Shaping a minibinder against a bacterial HxlR-type protein

A surface that mixes positive charges with exposed hydrophobic side chains poses two problems for a binder. Arginines and lysines need polar partners to replace the water they lose, while aromatic and aliphatic groups need a close-fitting cover. Our target, a bacterial HTH hxlR-type domain-containing protein, presents such a surface to a 90-residue helical minibinder.

Target sequence: MARTAAVTECPMDWVLRILMGPWTTYILWVLLRSGPSRFGEIKRQVPGISAKVLTERLRMLESTGIVDRRYEATIPPRVTYSLTRRGEELRLVLNQLNELARQWRAADGKAVPAKEDEVRIAPPPAGGSAPAPMHAAEPAE

Starting binder: MDELFEILEDEEDEAAKEFIEVIKKYRKVFEELMKKYGIDEDDMIQFLYFIYENFKDGKITLEELLYLMDVAENKGFEAFVKLLFKLISR

Here is the predicted structure of the unmutated complex.
Amino acid sequence: MARTAAVTECPMDWVLRILMGPWTTYILWVLLRSGPSRFGEIKRQVPGISAKVLTERLRMLESTGIVDRRYEATIPPRVTYSLTRRGEELRLVLNQLNELARQWRAADGKAVPAKEDEVRIAPPPAGGSAPAPMHAAEPAE
Amino acid sequence: MDELFEILEDEEDEAAKEFIEVIKKYRKVFEELMKKYGIDEDDMIQFLYFIYENFKDGKITLEELLYLMDVAENKGFEAFVKLLFKLISR
Repeated sequence: MARTAAVTECPMDWVLRILMGPWTTYILWVLLRSGPSRFGEIKRQVPGISAKVLTERLRMLESTGIVDRRYEATIPPRVTYSLTRRGEELRLVLNQLNELARQWRAADGKAVPAKEDEVRIAPPPAGGSAPAPMHAAEPAE
Repeated sequence: MDELFEILEDEEDEAAKEFIEVIKKYRKVFEELMKKYGIDEDDMIQFLYFIYENFKDGKITLEELLYLMDVAENKGFEAFVKLLFKLISR
């Protein structure tokens, strides 16, 4: 029995627990912007994430029906991660979140990249203005 | 390859322990395959994790896993991949 099943009446709790996990929303943003991707391609776009953490997050996303994992019997074999229909439904939400983030950065006088450049995910900024990197710590789940 | 073992040690089951021992024995085979086919280590780790999942689920027995390793070493990667997907699809 899950504790959330016993006490929750808020639909947001389930989604927030997924999205608020360390790295999880960033992984989803990568898949949204880059489309179907191999594990290594995702890992390179999320600097600082370990293979262990990325595996755990992708397994959770697969188990919740947000990410699909496809195996192709090519030479070499290819393992590809992509958003499911449920995962694609997050596109509107994440795009609006990105629009808000862009507005806030512009209001703060900070550089805002062109949207085309967002398809190529840059490493997280150097730690000058960023909060302590969630990516470098082993977060609680 | 050390990252694969870290991932599998967290699984804390007998299938993971057996799989680790097998992959350690054939570590050089997979390192050579990565070089030959230009396979990113992270992608090989995820492919090996996929094999582990099928071993854990019983779609591949220990004897079949050992035979797959022999095929990878002596017959080549194409034969290995073909046999793997044949076993999983039974």

All structures here are predicted, and every effect on binding is computed from those models rather than measured. Each design is compared with the parent sequence, meaning the best one so far.

M44F is predicted to improve binding. Neither methionine nor phenylalanine at this position in the binder's third helix makes steady contact with the target. However, neighboring Asp43 gains a hydrogen bond to the backbone of target Phe39, so the ring may act indirectly by settling the helix. This design becomes the parent sequence.

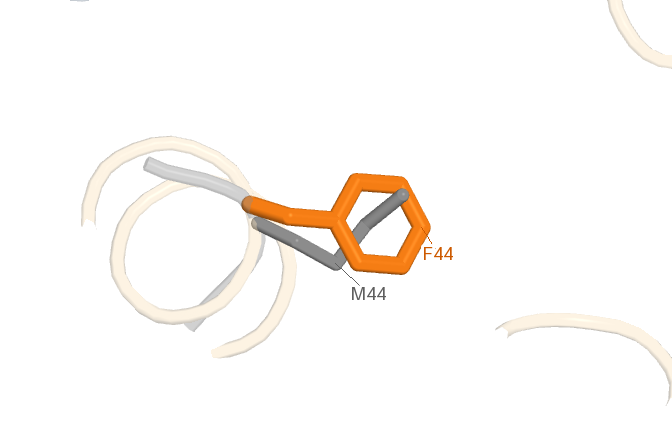
M44F, with no target residue near enough to draw; close-ups show the old side chain in gray, the new in orange and target residues in blue. Each close-up shows one of several predicted models, with close polar atoms joined by dashes; the description keeps to bonds found in a majority of the models.

With D10N, F50R and E53K, the binder likely ranks below the parent sequence. Binder positions 10 and 53 lose their salt bridges to target Lys52 and Arg69. Arg50 still packs against target Tyr71 but lies near Arg69, while Lys53 approaches target Arg59. Lost attraction and added repulsion plausibly share the blame.

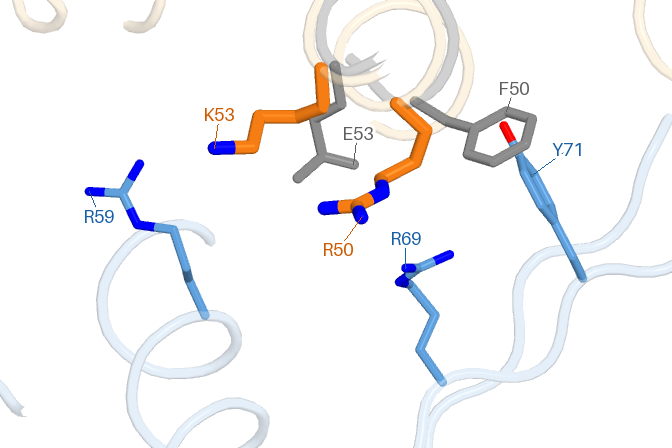
F50R and E53K with target Arg59, Arg69 and Tyr71.

The D40N, F85Y variant is likely to bind about as well as the parent sequence, which stays. In a binder loop, Asn40 only grazes target Gly40 and Arg44, giving up the salt bridge to the latter. In the fifth helix, Tyr85 keeps target Ala73 but loses Tyr71. Binder Phe47 and Ile88 now meet that ring, perhaps compensating.

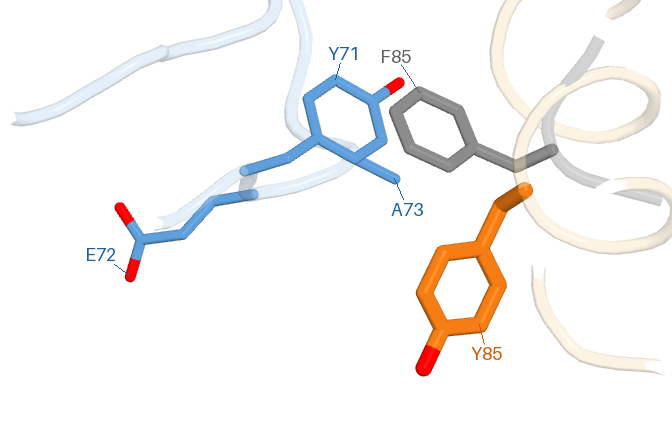
F85Y with target Tyr71, Glu72 and Ala73.

The predicted effect of Q46M is neutral, and it is not carried forward. Gln46, in the binder's third helix, rests against target Phe39 and hydrogen-bonds to Thr55 and Tyr81. Methionine replaces those bonds with packing across Phe39, Thr55 and Val79, apparently an even trade.

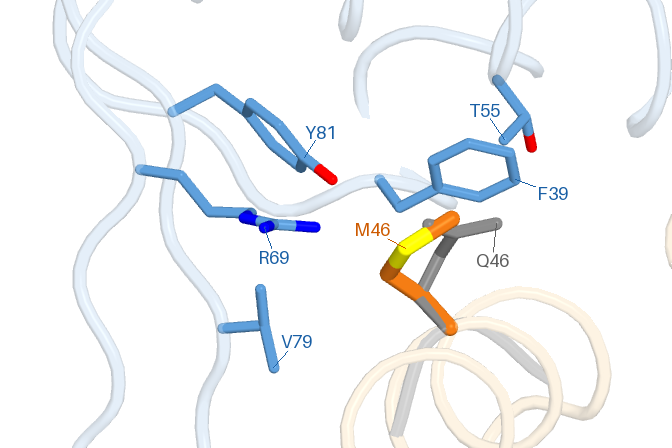
Q46M with target Phe39, Thr55, Val79 and Tyr81.

With I7Q and D40T, computed affinity falls far below that of the parent sequence. Ile7, in the binder's first helix, covers target Ala51, Lys52 and Thr55, whereas polar glutamine retains only Lys52. Thr40 loses the salt bridge to target Arg44, and binder Tyr49 slips off Thr55. Since the D40N design tolerated losing that bridge, suspicion falls on position 7, though neither substitution is isolated.

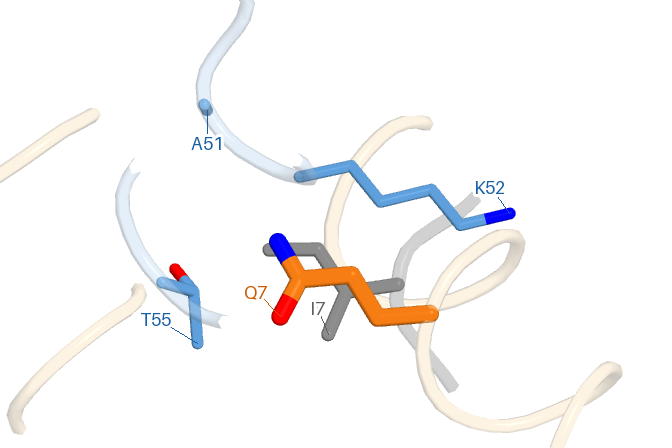
I7Q with target Ala51, Lys52 and Thr55.

I7V with Q46D is predicted to weaken binding sharply. The variant cannot be placed on the target with confidence, so its contacts are unknown. Valine shortens the binder's cover over target Ala51, Lys52 and Thr55, and aspartate would put a charge against target Phe39. Either could be costly.

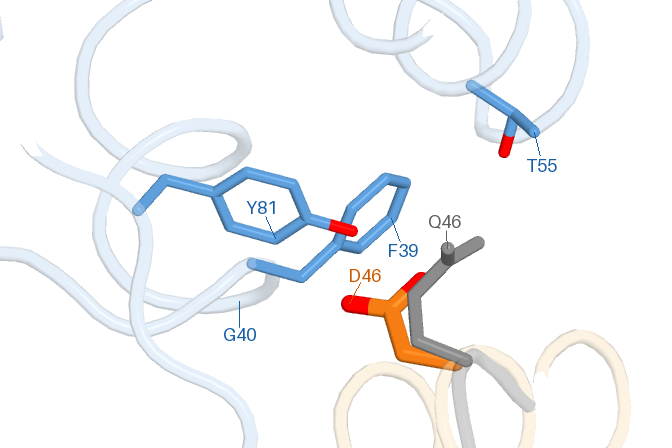
Q46D, laid onto the parent's pose, with target Phe39, Gly40, Thr55 and Tyr81.

With D43E, the binder likely ranks below the parent sequence. Asp43, in the third helix, forms a salt bridge with target Arg38 and hydrogen-bonds to the backbone of Phe39 and Gly40. Glutamate keeps the bridge and the Gly40 bond but loses the Phe39 bond, and binder Glu3 leaves target Ala51. The extra methylene probably misplaces the carboxylate, since a backbone partner has little freedom to adjust.

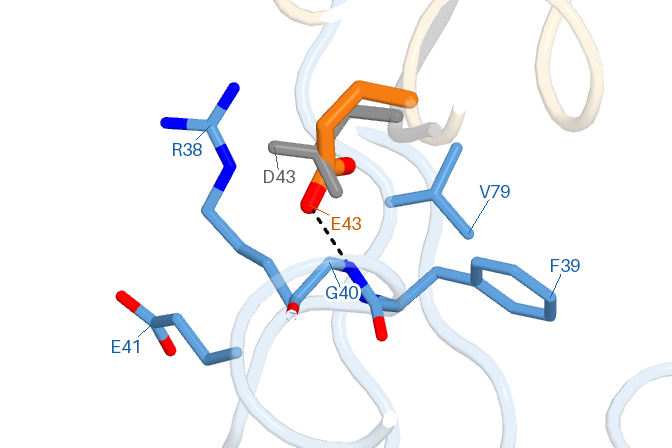
D43E with target Arg38, Phe39 and Gly40.

The E11D variant is likely to bind about as avidly as the parent sequence, which is retained. Glu11, in a binder loop, forms a salt bridge with target Arg59, while the shorter aspartate has no lasting contact. This pairing seems to add little, as is common for charges that water can readily solvate.

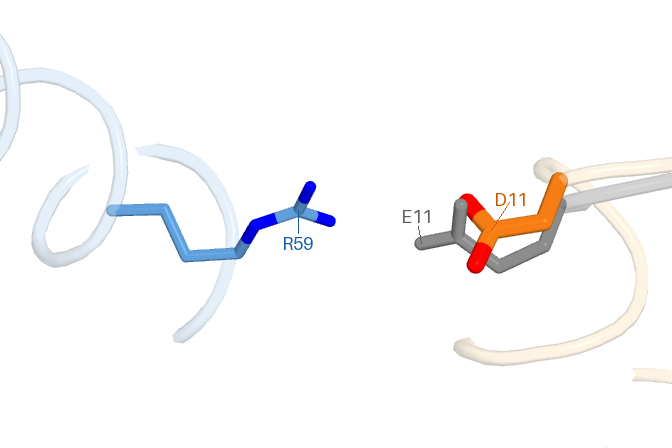
E11D with target Arg59.

The modelled effect of F50V with E78K is neutral, leaving the parent sequence unchanged. In the binder's third helix, Val50 touches target Arg69, Tyr71 and Val79, where phenylalanine packed against Tyr71. In the fifth, Lys78 lies against target Ile75 just as glutamate did. This suggests that neither the ring at 50 nor the acid at 78 is essential.

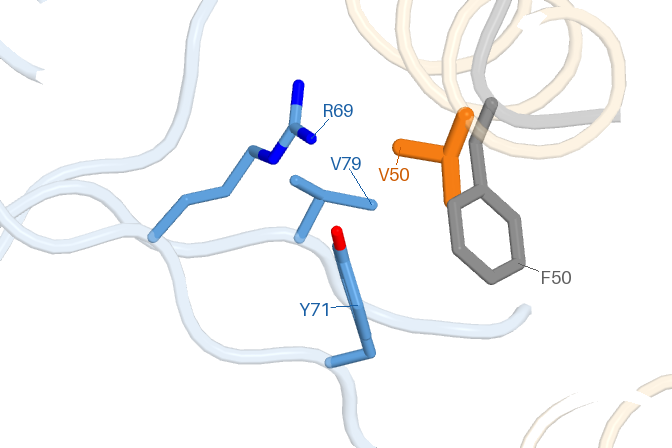
F50V with target Arg69, Tyr71 and Val79.

In silico, the Q46T variant's affinity declines relative to the parent sequence. Binder Thr46 packs against target Phe39, Val79 and Tyr81, but loses glutamine's hydrogen bonds and does not reach Thr55. Methionine, which did reach Thr55, was tolerated, so length may matter more here than polarity.

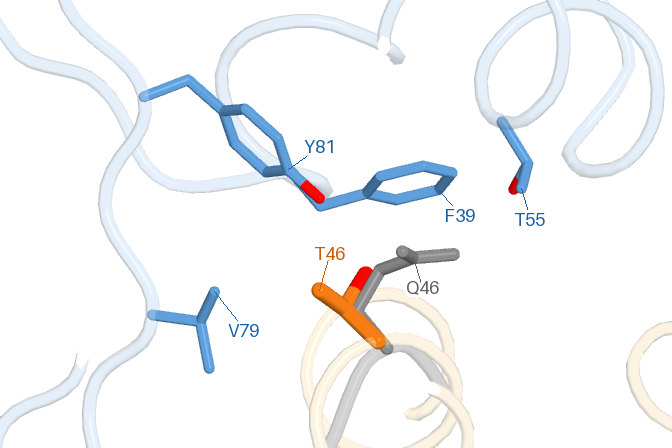
Q46T with target Phe39, Thr55, Val79 and Tyr81.

D43S is predicted to weaken binding greatly. Binder Ser43 merely brushes target Arg38, with no salt bridge and no bonds to the backbone of Phe39 or Gly40. Binder Asp40 also loses its bridge to target Arg44. Together with the milder setback for glutamate, this suggests that position 43 needs both aspartate's charge and its length.

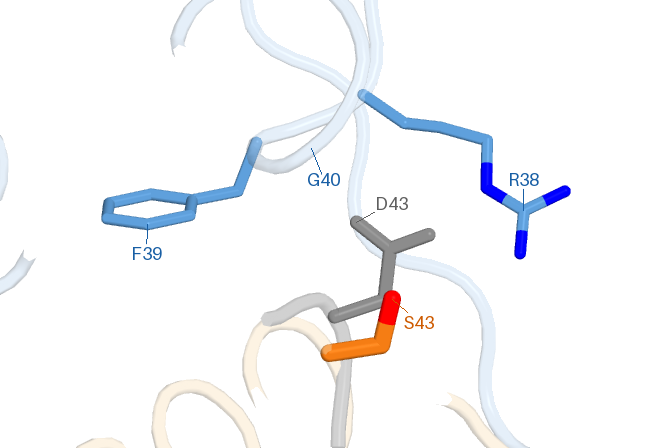
D43S with target Arg38, Phe39 and Gly40.

With Q46M and L84H, the binder likely ranks above the parent sequence, and both substitutions are carried forward. Met46 exchanges glutamine's hydrogen bonds for packing across target Phe39, Thr55, Val79 and now Tyr81. In the fifth helix, His84 lightly touches target Tyr71, where leucine had no steady partner, and binder Phe47 also meets that ring. Because Q46M alone was neutral, the gain appears to need His84, either by itself or together with methionine.

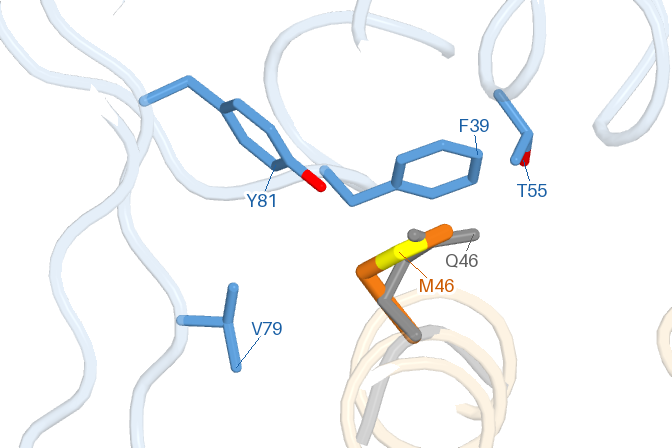
Q46M with target Phe39, Thr55, Val79 and Tyr81.

The E78Q variant is likely to bind about as well as the new parent sequence and is not adopted. Binder Gln78 packs against target Ile75, as glutamate and lysine did. The contact probably uses the aliphatic stem that all three share, making the terminal charge unimportant.

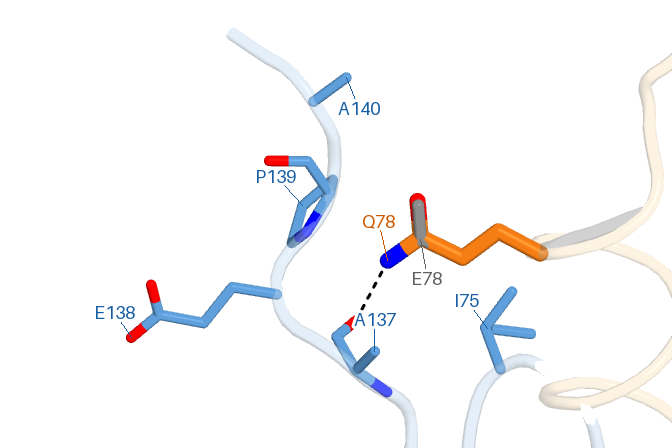
E78Q, with the old binder laid onto the new pose, beside target Ile75 and Ala137 to Ala140.

The predicted effect of M46L with F85L is strongly detrimental. Binder Leu46 keeps target Phe39 and Val79 but loses Thr55 and Tyr81, echoing threonine's limited reach. Leu85 still touches target Tyr71 and Ala73, though without an aromatic face. The lost contacts point toward position 46, but either substitution may contribute.

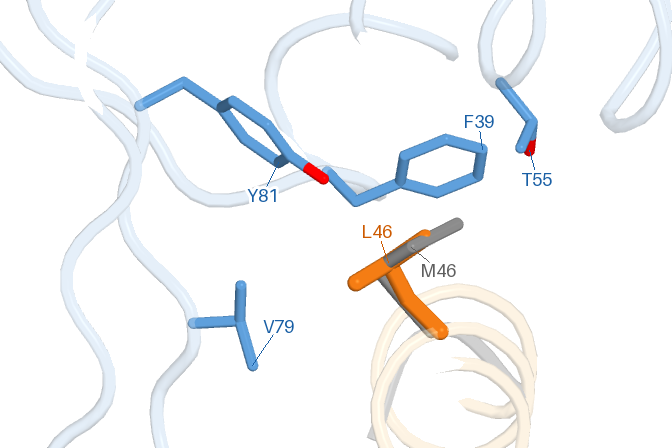
M46L with target Phe39, Thr55, Val79 and Tyr81.

With D10W, F50I and E53Y, computed affinity drops below that of the parent sequence. Binder Trp10 lies against target Lys52 and Glu56, removing a like-charge approach to Glu56 but also the salt bridge to Lys52. Tyr53 loses the bridge to target Arg69 and finds no stable partner. Ile50 packs against target Arg69 and Val79 instead of Tyr71, which binder Phe85 also leaves. The added hydrophobic bulk seems not to repay these losses.

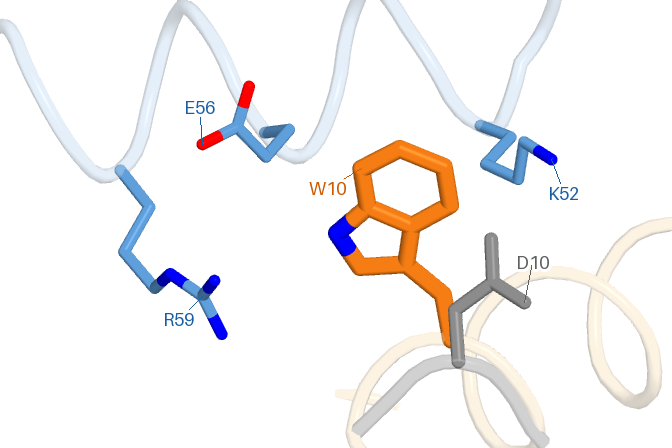
D10W with target Lys52, Glu56 and Arg59.

E3D, A16K and F50L together are predicted to improve binding, and all are kept. In the binder's first helix, Asp3 touches target Ala51 as glutamate did. Position 16, in the second helix, still has no steady target contact, and Leu50 takes over phenylalanine's packing against target Tyr71. These contacts do not explain the gain, and no single substitution can be credited.

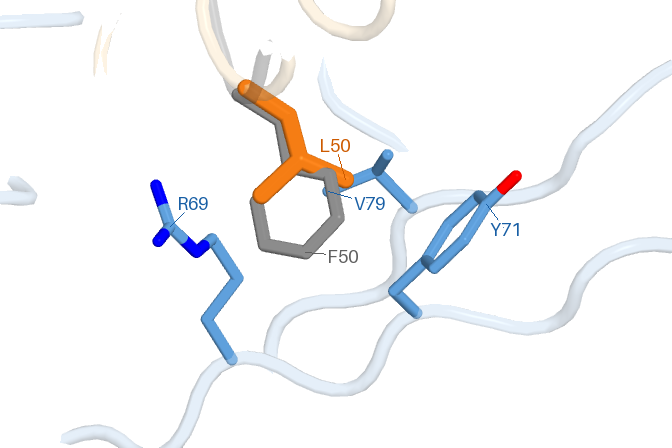
F50L with target Arg69, Tyr71 and Val79.

This last design is the best overall, carrying E3D, A16K, M44F, Q46M, F50L and L84H. Its interface is modelled with confidence, and its predicted binding is far better than that of the starting binder.

Final binder: MDDLFEILEDEEDEAKKEFIEVIKKYRKVFEELMKKYGIDEDDFIMFLYLIYENFKDGKITLEELLYLMDVAENKGFEAFVKLHFKLISR

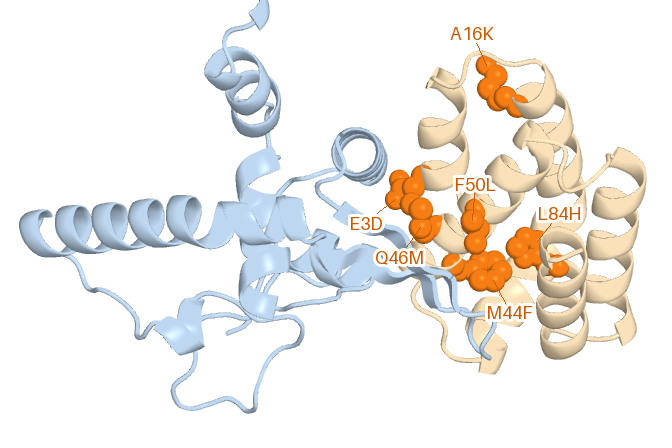
The final complex, with the target in pale blue, the binder in pale orange and side chains that differ from the start as orange spheres.

The predictions favor a binder that combines well-placed acids with fitted hydrophobic packing. The clearest preference is for aspartate at binder position 43, pairing with target Arg38 and the backbone of Phe39 and Gly40, with phenylalanine beside it at 44. Position 46 suits a long, unbranched side chain, methionine or glutamine, that spans target Phe39 and Thr55. On evidence from combined substitutions, the models also favor Ile7 over target Ala51, Lys52 and Thr55, acids at binder 10 and 53 facing target Lys52 and Arg69, and a cluster of binder Phe47, Leu50, His84, Phe85 and Ile88 around target Tyr71.

Binder positions 11 and 78 appear forgiving. What the predictions disfavor is changing the length or charge of Asp43, placing short or branched side chains at 46, thinning the hydrophobic cover at 7, and replacing the acids at 10 and 53 while bringing positive charge or aromatic bulk against the target's basic residues.